# Designing a minibinder for a bacterial archease domain-containing protein

The target is a bacterial archease domain-containing protein.

Target sequence: MKSYKILDHTADIGIEVCGKTKKEALANTVEAMFDLIADSENISVVQEKHLTITGADTADMLINLLREALYLFHADAWLCKRCEILELNDEKVAARVFGEPYAAKKHQLKMEIKAVTYHTLKIERVEKGWRARVIFDV

Starting minibinder: MRLEYVIKDIEYDFDLLRRLRRLARANPAKRARYEKLIKDVIERHIDLIERFEATPEEAAILARVIEEERRRLEQ

A model of the two together, with the target as the first chain:
């Protein structure tokens, strides 16, 4: 009898994102998360929002930034196309995010991201810059 | 998974619940949407706890954190 197993009912998706600087790695990770949610080509820069994020270290600030950006989509139906890190120090990330409200006739949602998790969360110096690894609960 | 990260996820879950509850009260027309998001957060929270194989000491710490956060949620 062929064995057949049911996979975990909660699927996770991981991404690896690089940047030449720590700021770029953070920004690129926000943009990658939203490209998973909807095709970035269809998101226009119509509005900007400002986010100020605190955290205990860079990885903590990365997940808090991602969580706040994801909250904009969950609570306000707002899609981010681009992210710019204005300030990054030991305690704070200040960022601008650019995008627009979700519109069903314009945006096809690709993936539902339910949460950003600490599981295997990492941001580290690598030979050519910085690398972030993030797992999403989908 | 490390206990400190589970604690941080729990604290975030309760902060998110507080924010969503506030939105639901402030926006009656969107209450059903926010209540669905609240339910999703609670389900994810329960799954996180069940997947973390806590020692008895870790379970005691988590219980205290959850009790404190639940109390704050009621304010």
């Amino acid at each position: 009898m062929k064995s057949y197993k049911i996979l975990d009912h909660t699927a996770d998706i991981g991404i690896e994102v690089c940047g030449k600087t720590k700021k770029e790695a953070l920004a690129n990770t926000v943009e990658a998360m939203f490209d998973l949610i909807a095709d970035s080509e269809n998101i226009s820069v119509v509005q900007e929002k400002h986010l100020t994020i605190t955290g205990a270290d860079t990885a903590d600030m990365l997940i808090n930034l991602l969580r706040e950006a994801l909250y904009l989509f969950h609570a306000d139906a707002w899609l981010c196309k681009r992210c710019e890190i204005l300030e990054l120090n030991d305690e704070k990330v200040a960022a601008r995010v650019f995008g627009e409200p979700y519109a069903a006739k314009k945006h096809q949602l690709k993936m539902e991201i339910k949460a950003v998790t600490y599981h295997t969360l990492k941001i580290e110096r690598v030979e050519k810059g910085w690398r972030a690894r993030v797992i999403f609960d989908v | 998974m490390r206990l400190e990260y589970v604690i941080k996820d729990i604290e975030y879950d309760f902060d998110l619940l507080r924010r969503l509850r506030r939105l639901a009260r402030a926006n009656p027309a969107k209450r059903a949407r926010y209540e669905k998001l609240i339910k999703d957060v609670i389900e994810r929270h329960i799954d996180l706890i069940e997947r973390f194989e806590a020692t008895p000491e870790e379970a005691a710490i988590l219980a205290r954190v959850i009790e404190e956060e639940r109390r704050r949620l009621e304010q």

All structures and binding effects described here are computed predictions, not laboratory measurements.

## The target's His74 and Asp60

What does Arg33→Tyr do in the binder's helix 2? The variant is predicted to bind more tightly and becomes the running best. Arginine hydrogen-bonds to the backbone of the target's His74. Tyrosine keeps that bond and also rests against the histidine, so the gain plausibly comes from adding a broad aromatic surface without giving up the polar contact.

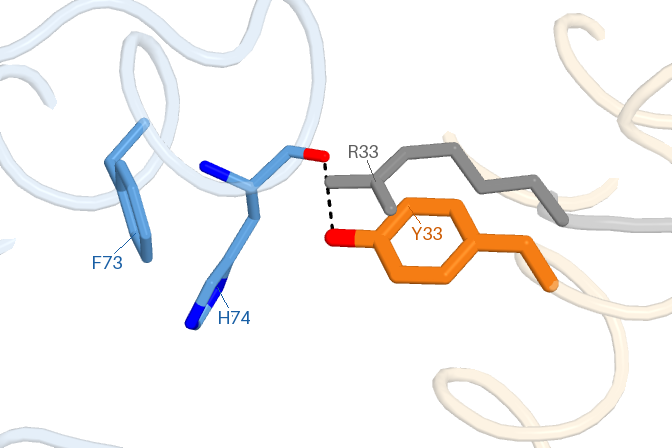
Arg33→Tyr beside the target's Phe73 and His74, with the old side chain gray, the new one orange and target residues blue, as in all close-ups. Throughout, dashed lines are the polar contacts of just the one model drawn; a bond that most other predictions lack is treated as absent in the text.

How does the binder respond to Arg19→Asn in helix 1, with Tyr33→Gln and Arg44→Lys in helix 2? The predicted effect is strongly negative. In the running best, Arg19 forms a salt bridge with the target's Glu68 and lies against its Tyr71, Tyr33 engages its His74, and Arg44 touches its Ala115 and Asp137. The variant cannot be placed reliably on the target, and the loss cannot be assigned to any one substitution.

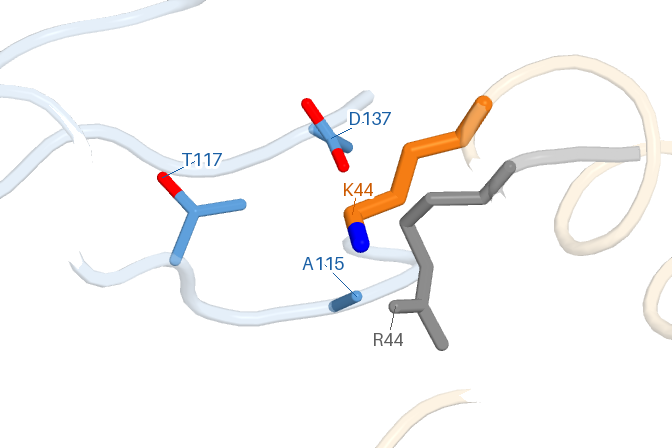
Arg44→Lys with the target's Ala115, Thr117 and Asp137.

What follows from reversing a charge in helix 1 with Lys8→Asp? This binder is predicted to bind far more weakly. Lysine pairs with the target's Asp60 and leans on its Tyr118. Aspartate finds hydrogen bonds to the target's Asn64 and Tyr118, but it puts a negative charge next to Asp60. Those bonds apparently cannot make up for turning an attraction into a repulsion.

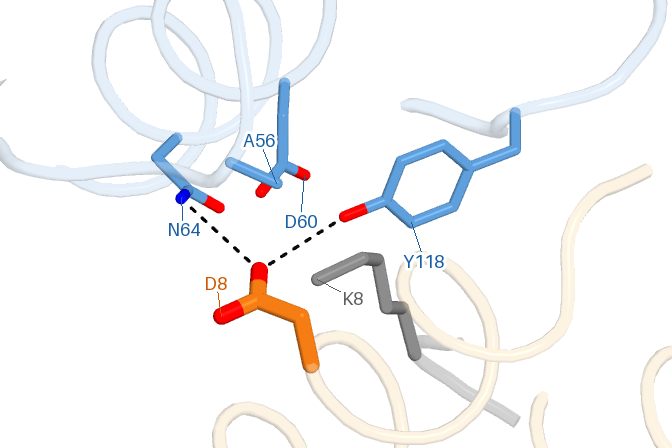
Lys8→Asp among the target's Ala56, Asp60, Asn64 and Tyr118.

## Around the target's Tyr71

What about Leu20→Tyr, farther along helix 1? It is predicted to be beneficial and joins the running best. Leucine has no consistent contact with the target, whereas tyrosine reaches the target's Tyr71. The longer aromatic side chain probably extends a patch in which the binder's Leu16 and Arg19 already meet that ring.

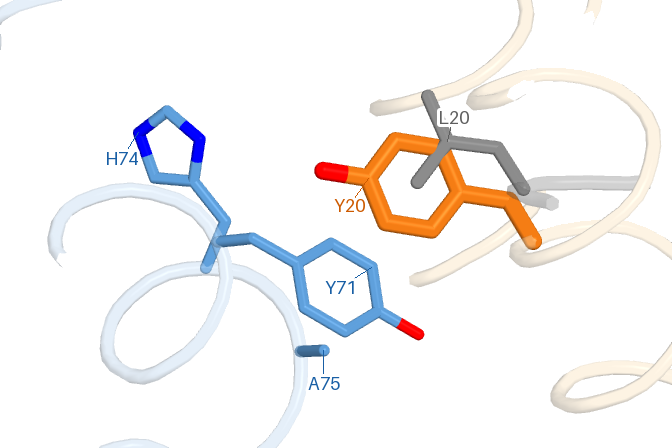
Leu20→Tyr near the target's Tyr71, His74 and Ala75.

How do Tyr5→Lys and Arg19→Val in helix 1 fare alongside Leu37→Arg in helix 2? Together they are predicted to be highly deleterious. Before the change, the binder's Tyr5 sits against the target's Tyr118, and its Leu37 against the target's His74. Both become charged, while position 19 loses the charge that pairs with the target's Glu68. Any of these could matter, and no dependable binding arrangement emerges to distinguish them.

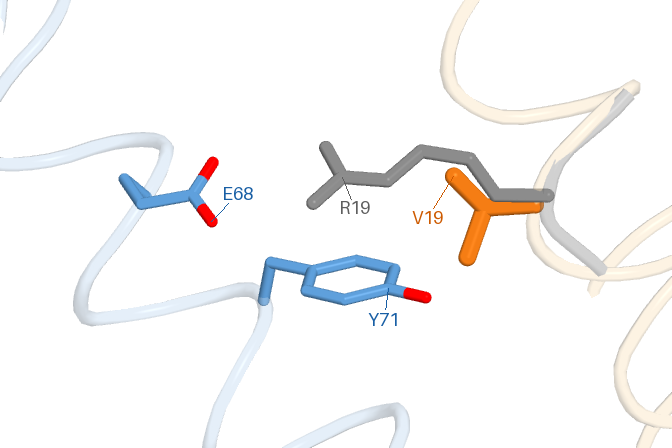
Arg19→Val, overlaid on the earlier design's pose, with the target's Glu68 and Tyr71.

What happens with Leu16→Asn, Tyr20→Trp and Leu37→Phe, spread over the same two helices? Predicted binding becomes much weaker. Asn16 loses leucine's contact with the target's Tyr71, Trp20 leaves that ring for the target's His74 and Ala75, and Phe37 no longer meets His74.

The binder also shifts. Its Asp9 gains a hydrogen bond to the backbone of the target's Tyr118, but its Tyr33 and Tyr34 lose their backbone bonds to His74 and Ala75, and Tyr34 no longer nestles against Ala75. Bulkier rings and a lost hydrophobic side chain may together upset the fit.

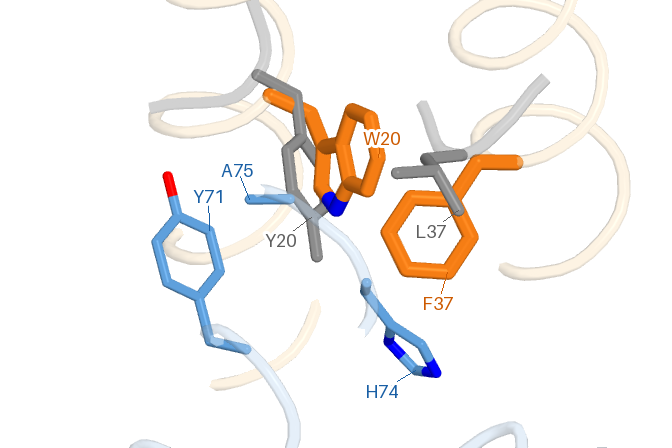
Tyr20→Trp and Leu37→Phe with the target's Tyr71, His74 and Ala75.

Where do Tyr5→Glu, Arg19→Phe and Leu23→Asp, all in helix 1, leave the design? It is predicted to bind far more weakly. Acids replace the side chains touching the target's Tyr118 and Ala75, and phenylalanine cannot reproduce arginine's salt bridge to the target's Glu68. These are plausible costs, but the modelled complex is too uncertain to show the new contacts.

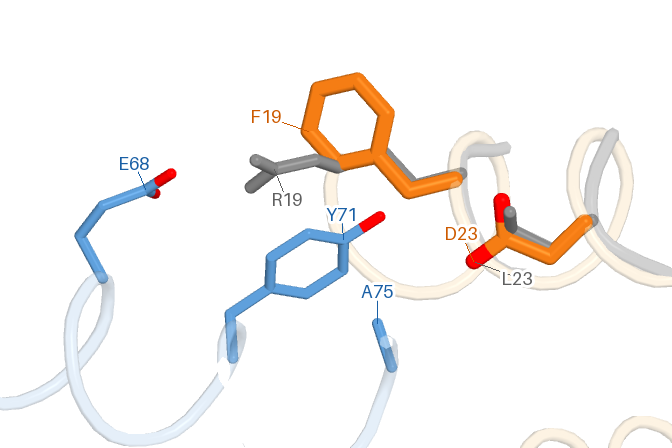
Arg19→Phe and Leu23→Asp, superimposed on the earlier design's pose, with the target's Glu68, Tyr71 and Ala75.

## Binder helix 1 and the target's Tyr118

What is the effect of Tyr5→Ile and Asp9→Glu in helix 1, plus Ile61→Val in helix 3? The predicted effect is positive, and all three are carried forward. Ile5 takes over tyrosine's contact with the target's Tyr118. Glu9, like aspartate, forms a salt bridge with the target's Arg67 and touches Tyr118, while position 61 stays out of the interface. The unchanged partners do not explain the gain. Glutamate's longer reach and greater helix propensity might help, but this trial does not isolate it.

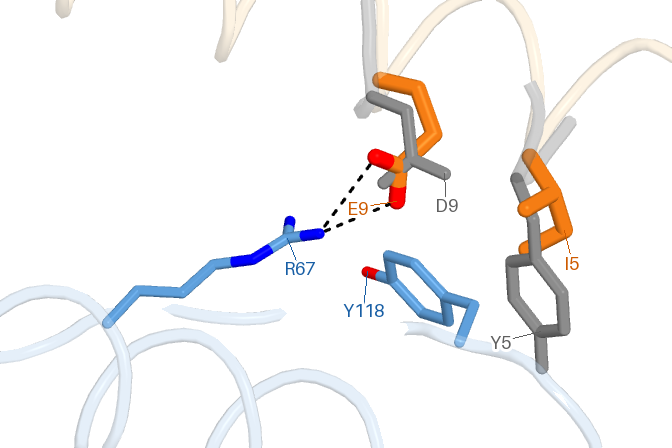
Asp9→Glu and Tyr5→Ile beside the target's Arg67 and Tyr118.

Does anything change with Ile5→Val and Leu16→Met in helix 1 and Arg51→Asn in helix 2? The set is predicted to be roughly neutral, so the running best stands. Val5 still meets the target's Tyr118, Met16 still meets its Tyr71, and position 51 remains unengaged. The binder's Tyr20 gains a hydrogen bond to the target's His74, while its Tyr34 loses close packing with the target's Ala75. Swapping one hydrophobic side chain for another seems tolerable in this combination.

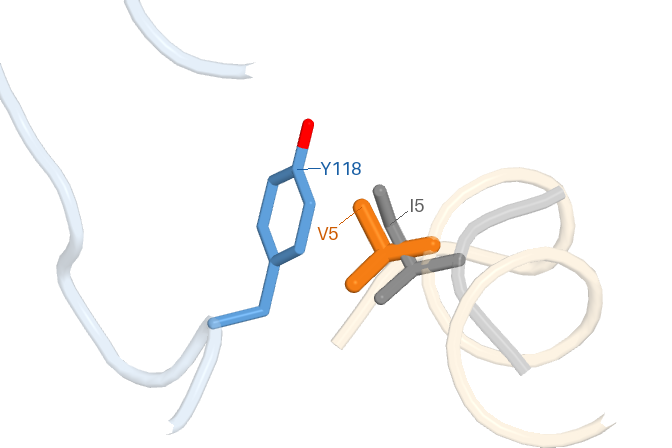
Ile5→Val next to the target's Tyr118.

And if Ile5→Val comes instead with Arg51→Lys and the loop substitution Lys30→Asp? This version is predicted to bind more weakly. Valine again touches the target's Tyr118 and position 51 again contacts nothing, but Asp30 gives up lysine's glancing contact with the target's Ala75. The binder's Leu23 and Tyr34 also lose their packing against Ala75, although its Tyr33 settles against the target's His74. Since valine also appears in the neutral trial, loosening around Ala75 is a reasonable, unproven explanation.

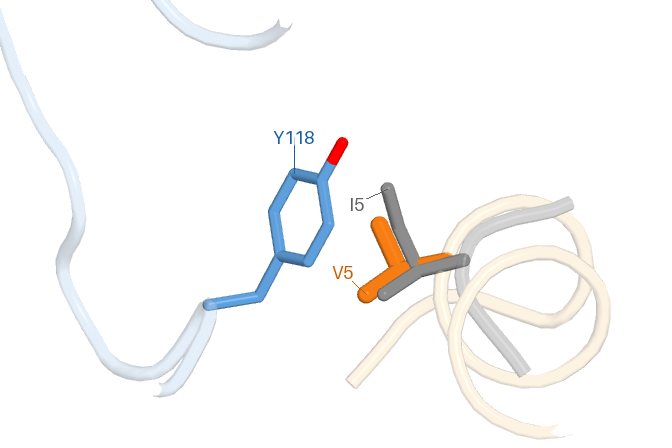
Ile5→Val with the target's Tyr118.

How does helix 1 take Lys8→Gly, Glu9→Gln and Arg19→Tyr? The combination is predicted to be severely deleterious, and the binder has no well-defined position on the target. The original side chains form salt bridges with the target's Asp60, Arg67 and Glu68, respectively, and every replacement is uncharged. Glycine also removes the side chain that leans on the target's Tyr118 and may destabilize the helix.

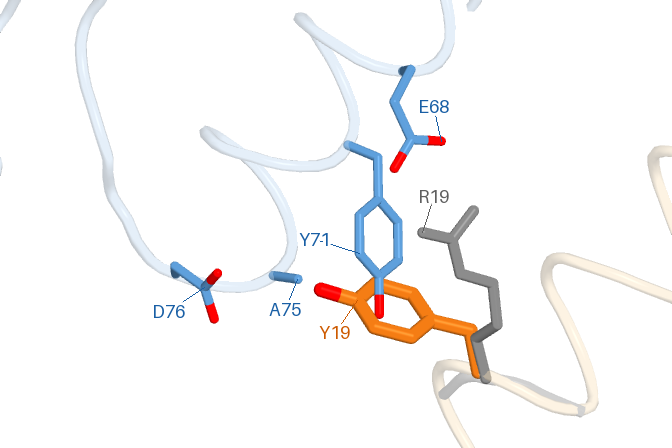
Arg19→Tyr, laid over the earlier design's pose, with the target's Glu68, Tyr71, Ala75 and Asp76.

What comes of Ile5→Glu in helix 1, with Arg44→Gln and Arg51→Met in helix 2? The predicted effect is negative. Glu5 loses the contact with the target's Tyr118. Gln44 exchanges arginine's contact with the target's Ala115 for a hydrogen bond to its Asp137, and Met51 stays clear. Elsewhere, the binder's Lys36 gains a salt bridge to the target's Glu112, and its Tyr33 rests against the target's His74. The lost nonpolar contacts may outweigh these additions.

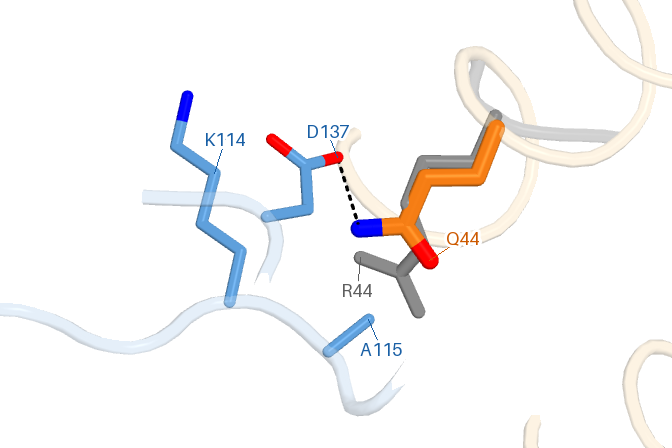
Arg44→Gln near the target's Lys114, Ala115 and Asp137.

## The target's Glu68 and the binder's periphery

What does Arg19→Tyr do on its own? The binder is predicted to bind far more weakly. Arginine offers both a positive charge for the target's Glu68 and a long side chain to lay against its Tyr71. Tyrosine could in principle supply packing, but it cannot supply the charge, and no convincing complex is found. Here the loss belongs to position 19 alone, which suggests that this position also contributes in the earlier trials that replace it.

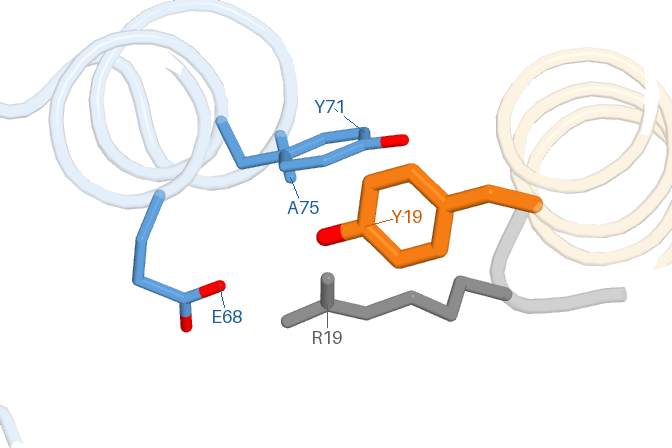
Arg19→Tyr, placed on the earlier design's pose, beside the target's Glu68, Tyr71 and Ala75.

What about the chemically conservative set Glu9→Asp, Arg19→Lys and Tyr33→Phe? Its predicted effect is strongly negative. The binder shifts, with Asp9 keeping the salt bridge to the target's Arg67 but losing touch with its Tyr118. Lys19 still lies against the target's Tyr71 but no longer pairs with its Glu68. Phe33, lacking a hydroxyl, loses the backbone hydrogen bond and only grazes the target's His74 and Ala75. Positive charge at position 19 may therefore be insufficient without arginine's reach and geometry, though the other substitutions could share the blame.

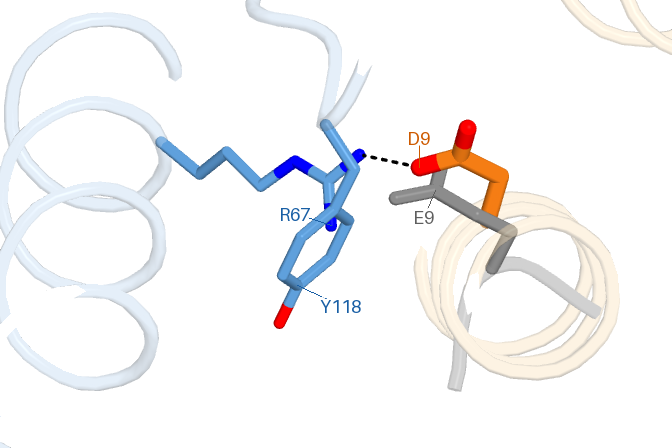
Glu9→Asp with the target's Arg67 and Tyr118.

Does Ala60→Glu in the binder's helix 3 matter? Predicted binding is essentially unchanged, and the substitution is not kept. Neither side chain engages the target, which fits a position that can accept a charge with little consequence. The binder's Tyr33 gains packing against the target's His74, with no evident benefit.

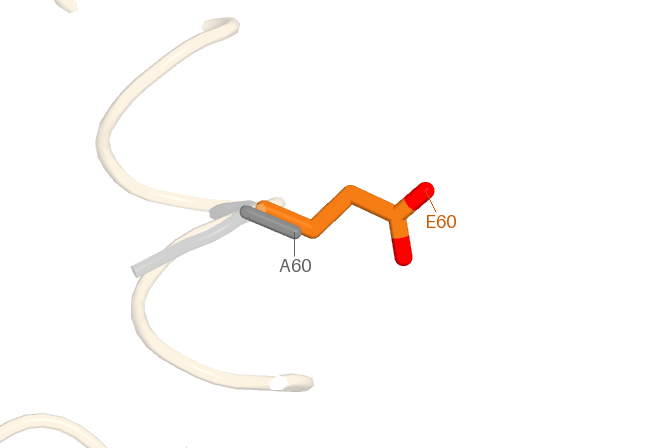
Ala60→Glu, with no target residue near enough to draw.

How does the design fare with Asp13→Asn in helix 1 and Lys39→Ala and Ile42→Glu in helix 2? It is predicted to bind more tightly and becomes the running best. None of these positions holds a contact with the target before or after, and the binder's Leu23 even loses its contact with the target's Ala75. The contacts do not explain the improvement, which might reflect an indirect effect on the binder's fold or charge distribution.

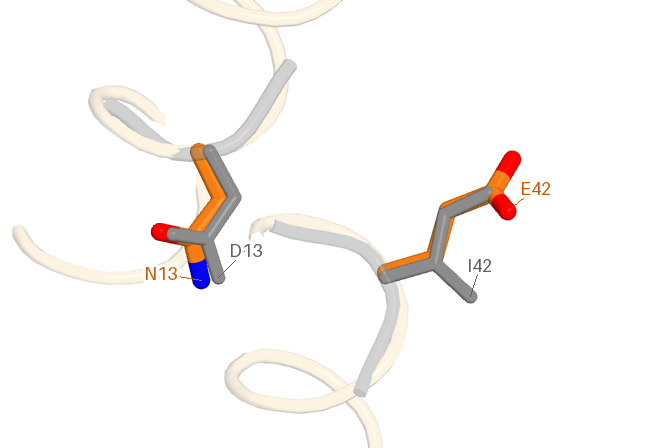
Asp13→Asn and Ile42→Glu, with no target residue close enough to show.

What results from Tyr12→Asp and Arg19→Ile in helix 1, together with Arg44→Asp in helix 2? They are predicted to be highly deleterious. The outgoing Tyr12 rests against the target's Arg67, Arg19 engages its Glu68 and Tyr71, and Arg44 reaches its Ala115. All give way to shorter side chains, and the variant's placement is too uncertain to interpret. The result matches every other replacement of Arg19, although it cannot separate the three substitutions.

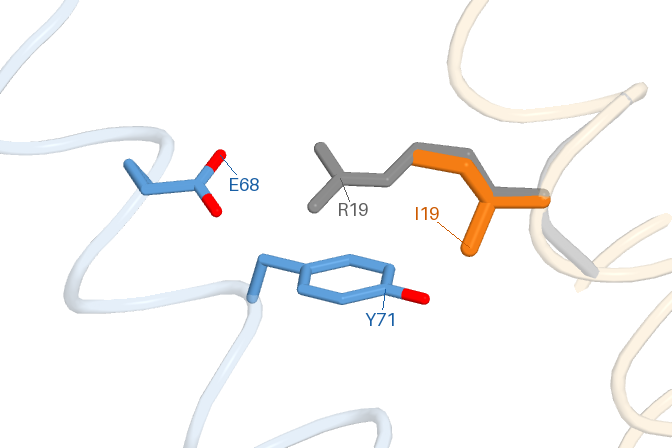
Arg19→Ile, overlaid on the earlier design's pose, with the target's Glu68 and Tyr71.

## The interface as a whole

The best design carries Tyr5→Ile, Asp9→Glu, Asp13→Asn, Leu20→Tyr, Arg33→Tyr, Lys39→Ala, Ile42→Glu and Ile61→Val. It is predicted to bind much more tightly than the starting binder, and its interface is modelled with confidence.

Final minibinder: MRLEIVIKEIEYNFDLLRRYRRLARANPAKRAYYEKLIADVEERHIDLIERFEATPEEAAVLARVIEEERRRLEQ

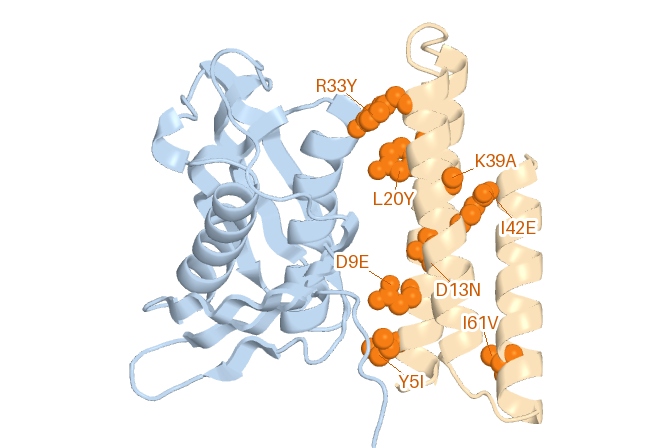
The final complex, with the target pale blue, the binder pale orange and the side chains that differ from the start as orange spheres.

The predictions favor a binder whose helix 1 matches the target's charges: Lys8 for Asp60, an acid at position 9 for Arg67, and Arg19 for Glu68. Single substitutions support the importance of positions 8 and 19, while glutamate at position 9 is favored only as part of a group.

Around these pairs, the predictions favor hydrophobic and aromatic surfaces. The binder's Ile5 meets the target's Tyr118, its Tyr12 lies along Arg67, and its Leu16 and Tyr20 gather around Tyr71. In helix 2, the binder's Tyr33 and Tyr34 hydrogen-bond to the backbone of the target's His74 and Ala75, with Leu37 against His74 and Arg44 against Ala115. The tyrosines at positions 20 and 33 are the additions with individual support.

The clearest things to avoid are an acid at binder position 8 and the loss of Arg19. With less certainty, because the substitutions come in groups, the predictions also disfavor a charge at position 5, bulkier rings at positions 20 and 37, and changes that loosen the binder's hold around the target's His74 and Ala75.